# Designing a minibinder against a cyanobacterial peptidase A2 domain

The target is a peptidase A2 domain-containing protein from Cyanophyceae.

Target sequence: MGEVRVTVKLINATDEKLINRGLLNPNLLRVYETQALVDTGATHAVIPMNIVQLLGLKISGQQIAEFADSRQEVVGLTSSVIIQIEGLDTIQTALVTGSEVLIGQTVLEDLNLLVDCRGERLTLNSKTS

Starting binder: DLDLDDDDEDMVKEVFDYLMDYYNFLKKKGDPKDEEPMKELKEQMQKLIEWFERKNEKKLKKQ

A model of the two together, with the target as the first chain:
């Protein structure tokens, strides 16, 4: 079964909040675009430390991360990050670990996306009209 | 002028610290392209300082 990778745009949600309140200039919004691995074995999104730092996300709180190989670790959580996929946005906290961005179930469920492993892509899960 | 209520003091302190951290991140990185962003951060921080100064004037008059 092939890996599913998608282009994601990561946006510092605190920067956006402050911009919306007129407390930060809009041209100072921190954004990072990358390819993310869709990992249906992961519950939460994962962002590597170097990308967390580039985005200026803060690390607070801890959570037990369960990975696809069933190991568990205690890892840090980011401040709110906006994850944008194909023009759809979700606000998440992410686990700080690993070497690449992972998209897990919370993002897929919030955006109502299905994984098409044969086509190696994400599709919209619409049950209406 | 900033359009902030007098009850926003804790939020304003948090925003000031956030902007200062952002400014220091750019300063440490030392990229010449960040000169204008750094100037903009300083200007926003100055507006927050002016907000605190106006609040302190109101507090002194009230006492």
């Amino acid at each position: 079964m092939g890996e599913v990778r998608v282009t994601v745009k990561l946006i510092n949600a605190t920067d956006e909040k402050l911009i919306n309140r007129g407390l930060l200039n809009p041209n100072l919004l921190r954004v990072y675009e990358t390819q993310a691995l869709v990992d249906t074995g992961a519950t939460h999104a994962v962002i590597p430390m170097n990308i967390v730092q580039l985005l200026g996300l803060k690390i607070s709180g801890q959570q037990i991360a369960e990975f696809a190989d069933s190991r568990q670790e205690v890892v840090g959580l980011t401040s709110s990050v906006i994850i944008q996929i194909e023009g759809l946005d979700t606000i998440q906290t992410a686990l700080v670990t690993g070497s690449e961005v992972l998209i897990g179930q919370t993002v897929l469920e919030d955006l109502n996306l299905l994984v098409d492993c044969r086509g190696e892509r994400l599709t919209l899960n619409s049950k209406t009209s | 002028d900033l359009d902030l209520d007098d009850d926003d003091e804790d939020m304003v302190k948090e925003v000031f610290d956030y902007l200062m951290d952002y400014y220091n991140f750019l300063k440490k990185k030392g990229d010449p392209k960040d000169e204008e962003p750094m100037k903009e951060l300083k200007e926003q921080m100055q507006k927050l300082i002016e907000w605190f100064e106006r609040k302190n004037e109101k507090k002194l008059k009230k006492q």

All structures and binding effects described here are computed, and none has been measured.

## Around target L23 and L28

The first mutant combines L19N and L41Y. In the starting design, the initial template, L19 on helix 1 grazes target L23 and L24, while L41 on helix 2 rests against target L28. Predicted binding is sharply reduced. Y41 still meets target L28, but binder Y22 abandons it for target L54 and G56, and binder V15 loses target L23. Either mutation may have disturbed the packing around Y22.

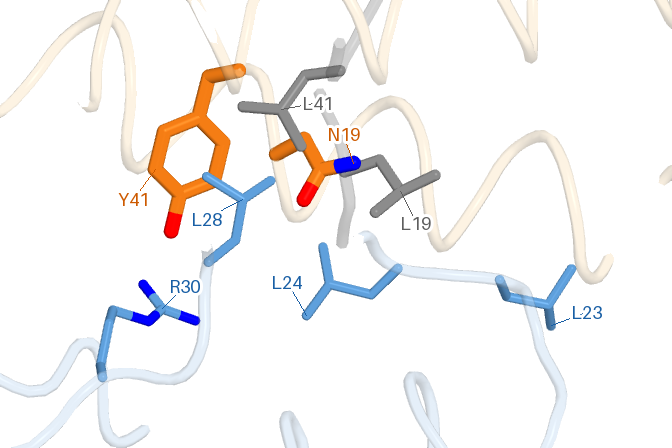
L41Y and L19N near target L23, L24, L28 and R30, with old side chains gray, new ones orange and target residues blue. Here and below, any dashes link polar atoms that lie close in one sampled model; the description keeps to bonds found in a majority of the models.

M11Y and Y22K both alter helix 1. M11 lies against target L23; Y22 contacts target L28 and R30 and hydrogen-bonds to the L28 backbone. This mutant is far less likely to bind, by the model, and cannot be placed reliably. Trading a ring for a positive charge beside target R30 is a plausible cause.

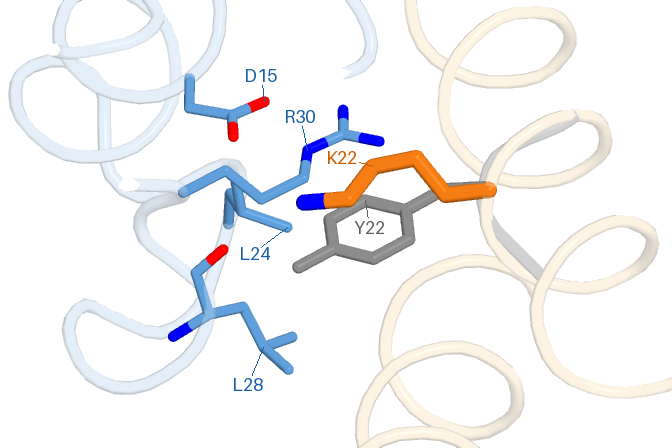
Y22K laid onto the template's pose, with target D15, L24, L28 and R30.

Next come E40K, Q44A, K58R and K62Q. Binder E40 hydrogen-bonds to target N27 and Q44 leans on target L23, whereas binder K58 and K62 make no lasting contact. The predicted effect is negative. A44 still reaches target L23, but V15 loses it and K40 only brushes target N25. The missing hydrogen bond may contribute.

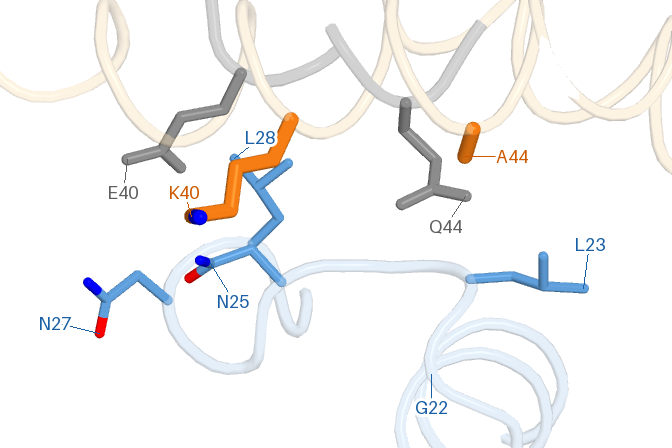
E40K and Q44A beside target L23, N25, N27 and L28.

D1E and D34S, away from the interface, accompany P37I and Q44L on helix 2, where P37 meets target L28 and Q44 meets target L23. The set is predicted to weaken binding greatly. No dependable arrangement emerges, so contacts cannot explain why.

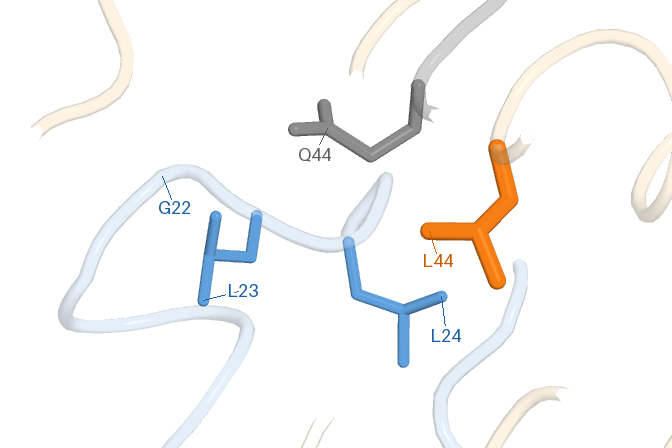
Q44L with target G22, L23 and L24.

M11F and L41D replace the residues lying against target L23 and L28, respectively. Predicted binding is severely reduced, and the binder's position becomes uncertain. Burying aspartate against a leucine is probably costly, though this pair alone cannot assign blame.

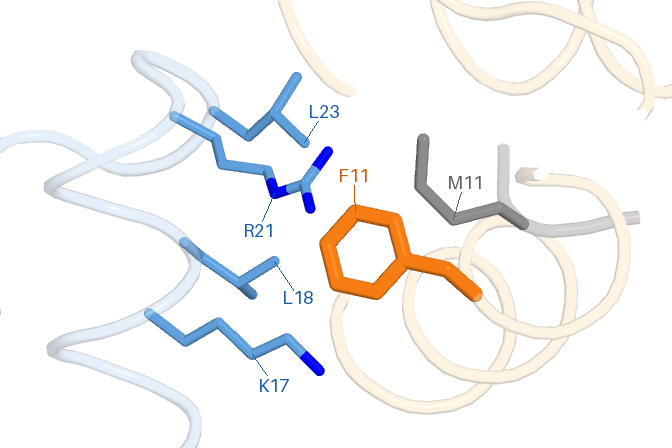
M11F among target K17, L18, R21 and L23.

## Helix 1 and the surface near target D15

M11I is paired with Y18R. M11 contacts target L23, while Y18 hydrogen-bonds to target N12, D15 and R30 and lies against T14, L18 and K58. The pair is predicted to diminish binding. The binder shifts, and I11 only skims target T14 and L18. R18 forms a salt bridge with target D15 but sits near the like-charged R30. New contacts, including a bridge from binder E14 to target R30, apparently do not replace the tyrosine's network.

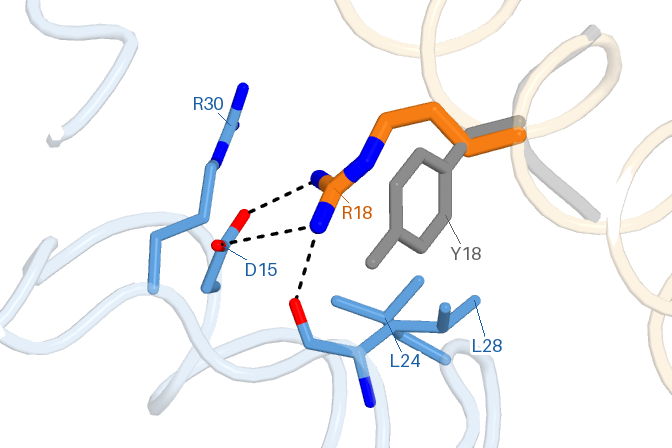
Y18R with target D15, L24, L28 and R30, the old binder laid onto the new pose.

Another mutant carries L4V, Y18K, D21N and L41Q. L4 grazes target R21 and L23, Y18 holds its polar network, D21 forms a salt bridge with target K58, and L41 meets target L28. The predicted effect is strongly negative, with no trustworthy placement. Lysine between target R30 and K58, with the nearby acid gone, may be repelled.

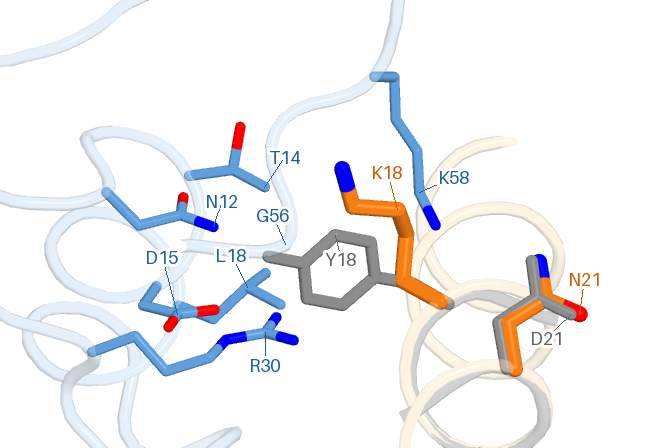
Y18K and D21N laid onto the template's pose, near target N12, D15, R30 and K58.

## Both helices along the leucine patch

M11I, F25E, P37Q and E40K alter contacts with target L23, Q53 (a faint one), L28 and N27, respectively. By the model, this mutant is much less likely to bind. Its placement is unresolved, so the cause is unclear.

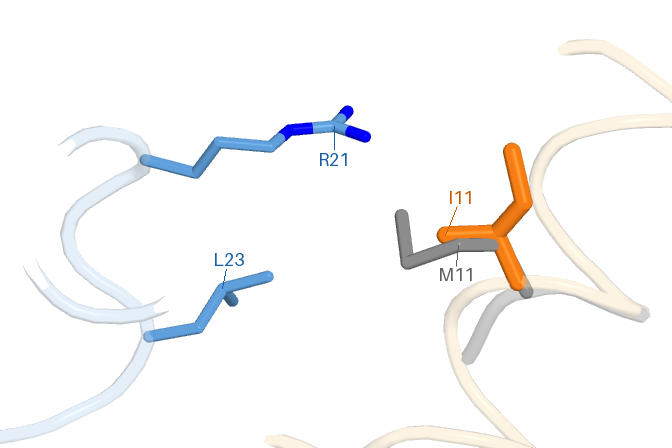
M11I laid onto the template's pose, beside target R21 and L23.

L19M, Y22I, E40D and Q44L follow. L19 and Q44 border target L23, Y22 spans target L28 and R30, and E40 bonds to target N27. Together they are predicted to weaken binding substantially, and the model finds no settled complex. Isoleucine at 22 lacks both the ring and its hydrogen-bonding group, which may matter.

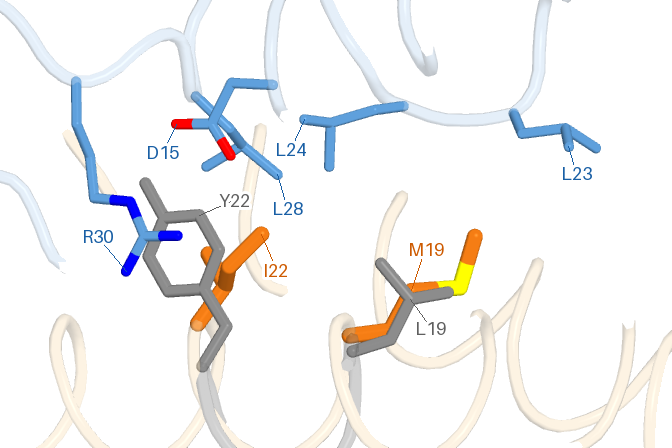
Y22I and L19M near target L23, L24, L28 and R30.

E40Y and L41W put aromatics where helix 2 bonds to target N27 and presses on target L28. Predicted binding is reduced. Y40 only grazes target N25, W41 makes no stable contact, and binder V15 and Q44 both lose target L23. Binder L26 gains target L28, but the rings seem to fit poorly.

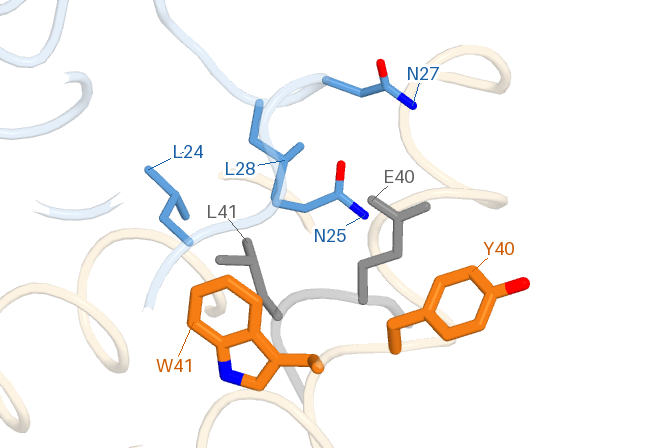
E40Y and L41W beside target L24, N25, N27 and L28.

Y22W and E40Q change the tyrosine on target L28 and R30 and the glutamate bonded to target N27. The pair is predicted to strengthen binding and becomes the template. W22 gives up the backbone hydrogen bond but covers target D15 and L24 as well as L28 and R30. Q40 settles against target L28, and binder Q44 gains a hydrogen bond to the target L23 backbone. The broader ring probably fills this site better, although neither mutation is tested alone.

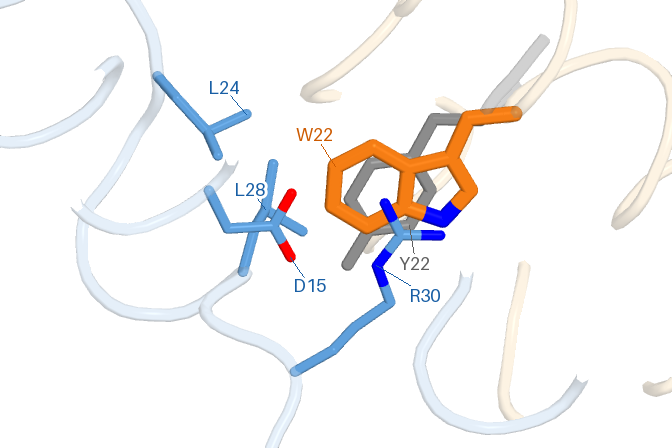
Y22W with target D15, L24, L28 and R30.

## The aromatic sites beside target R30

Y18K, D21N, F25I and Q44M are applied to this template. Y18 retains its network, D21 and F25 lightly touch target K58 and Q53, and Q44 bonds to the target L23 backbone. The mutant is far less likely to bind, by the model, and has no reliable position. Losing Y18 is again a suspect.

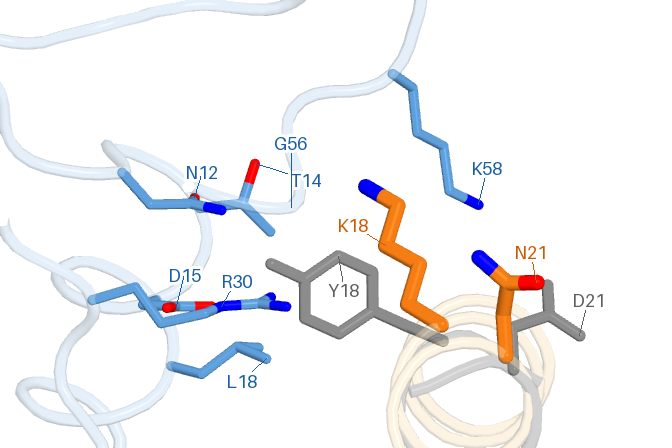
Y18K and D21N laid onto the template's pose, with target N12, D15, R30 and K58.

Y18R comes with L19I, Q40K and L48A. Besides the Y18 network, these affect Q40's contact with target L28 and the slight contacts of L19 and L48 with target L23. The predicted effect is heavily negative, and the binding geometry is uncertain. Added positive charge near target R30 may be partly responsible.

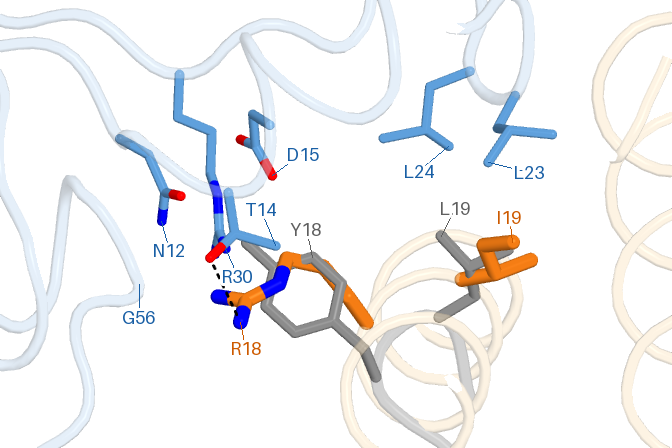
Y18R and L19I near target D15, L23, L24 and R30.

W22Y restores the original tyrosine, alongside L41S, E50D and L60A. W22 covers target D15, L24, L28 and R30, L41 meets target L28, and the other two have no persistent contact. Predicted binding is greatly reduced, with no credible complex. Shrinking both neighbors of target L28 probably removes too much nonpolar surface.

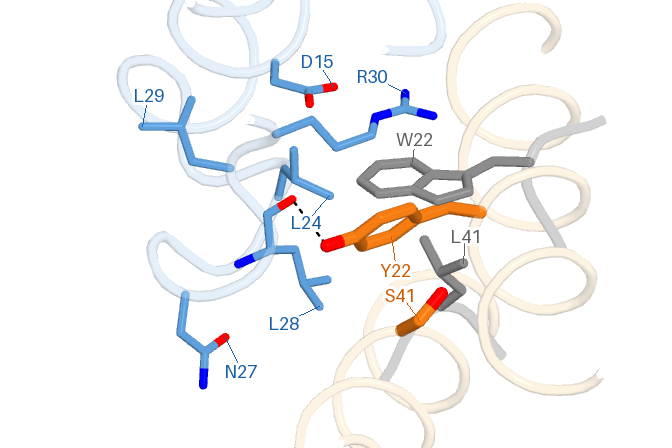
W22Y and L41S around target D15, L24, L28 and R30.

V15T, Y18M, P37I and Q40P replace the valine on target L18 and L23, the hydrogen-bonding tyrosine, and two residues beside target L28. They are predicted to diminish binding. T15 keeps only target L18, M18 merely skims its neighbors, and binder W22 loses target D15 and L24. Binder D8 gains a salt bridge to target R21, but methionine's inability to reproduce the Y18 hydrogen bonds may outweigh it.

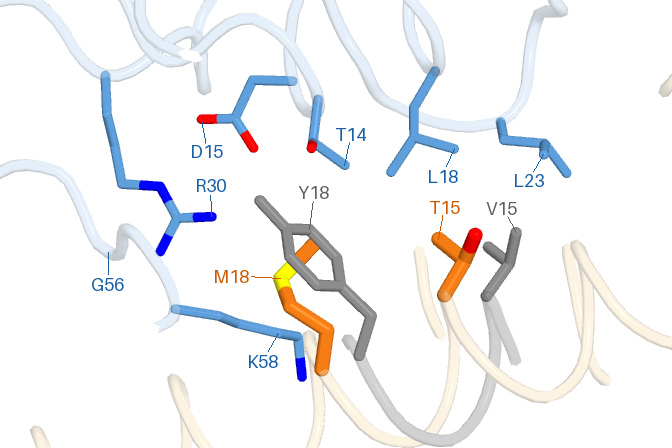
Y18M and V15T near target D15, L18, L23 and R30.

Y18R and Q44A replace the side chains that bond to target N12, D15 and R30 and to the target L23 backbone. The model makes binding much less likely and cannot position this mutant. Losing polar anchors on both helices is a reasonable explanation.

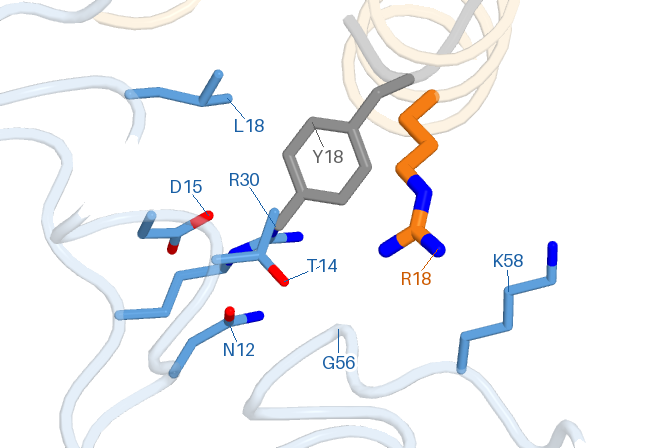
Y18R among target N12, D15, R30 and K58.

## The face spanning target L18 to L28

D3N, M11F, V15A and L48I arrive together. D3 has no regular partner, M11 contacts target R21 and L23, V15 contacts target L18 and L23, and L48 grazes target L23. Predicted binding is improved, making this the template. F11 spreads across target K17, L18, R21 and L23, A15 keeps target L18, and I48 sits against target L23. Binder L2 also contacts L23 and D8 bridges to target R21, though Q44 loses its backbone bond. The smaller alanine may make room for the ring. Since F11 is tolerated here, L41D looks the likelier culprit in the earlier M11F mutant.

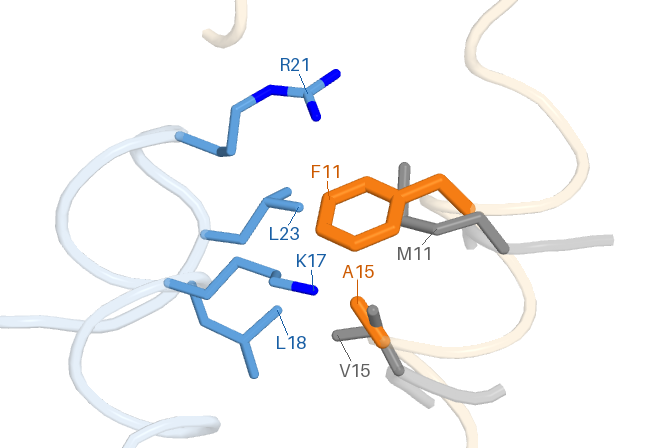
M11F and V15A with target K17, L18, R21 and L23.

P37A and Q44K change the proline on target L28 and the glutamine on target L23 and L24. Predicted binding is essentially unchanged, so the template stays. K44 keeps both leucines and hydrogen-bonds to the target G22 backbone, while A37 and Q40 loosen their hold on target L28. The gain and losses may cancel.

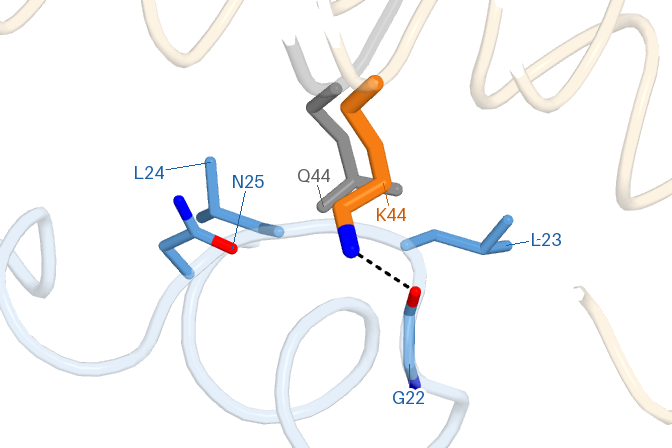
Q44K beside target G22, L23, L24 and N25.

L19I, W22Q, L41V and I48V alter L19's light contacts with target L18, L23 and L24, the broad W22 footprint, L41 on target L28 and I48 on target L23. They are predicted to weaken binding drastically, leaving no dependable structure. Removing the ring while shortening two hydrophobic side chains probably leaves the patch poorly covered.

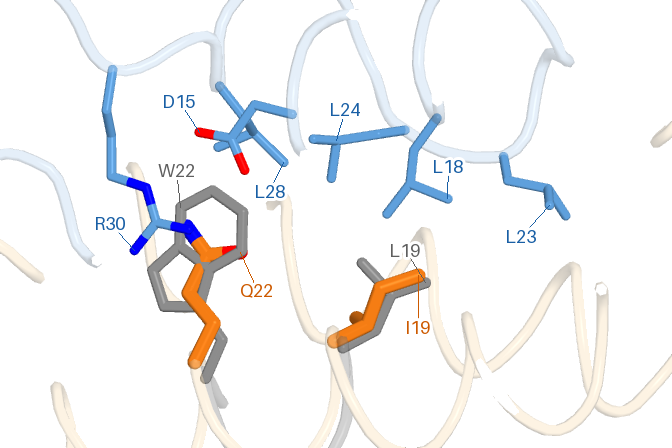
W22Q and L19I near target D15, L24, L28 and R30.

## The whole interface

The best design carries Y22W and E40Q plus D3N, M11F, V15A and L48I. It is far more likely to bind than the start, by the model, and its interface is predicted with confidence.

Final binder: DLNLDDDDEDFVKEAFDYLMDWYNFLKKKGDPKDEEPMKQLKEQMQKIIEWFERKNEKKLKKQ

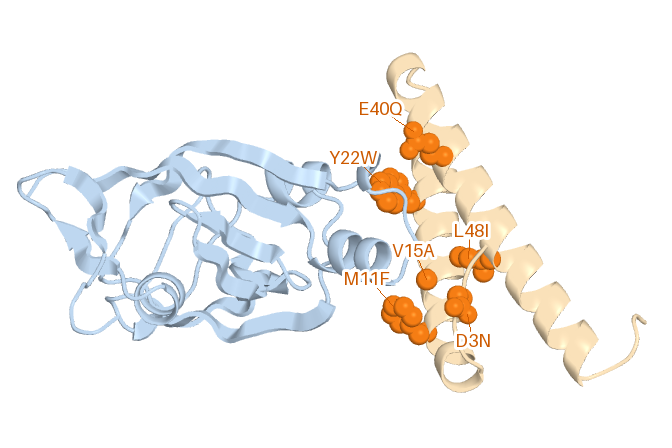
The final complex, with the target pale blue, the binder pale orange and side chains that differ from the start as orange spheres.

The predictions favor three aromatics along binder helix 1: F11, with a small A15 beside it, over target L18 and L23; Y18, hydrogen-bonding to target N12, D15 and R30; and W22, covering target L24, L28 and R30. On helix 2 they favor L41 and a neutral Q40 against target L28, with I48 and a long polar residue at 44, glutamine or lysine, against target L23. Binder L2 and L4 add cover on L23, and D8 pairs with target R21.

The predictions argue against replacing Y18 or L41, removing the ring at 22, or placing positive charge near target R30. Every mutant includes several mutations, so these preferences are inferred from combinations.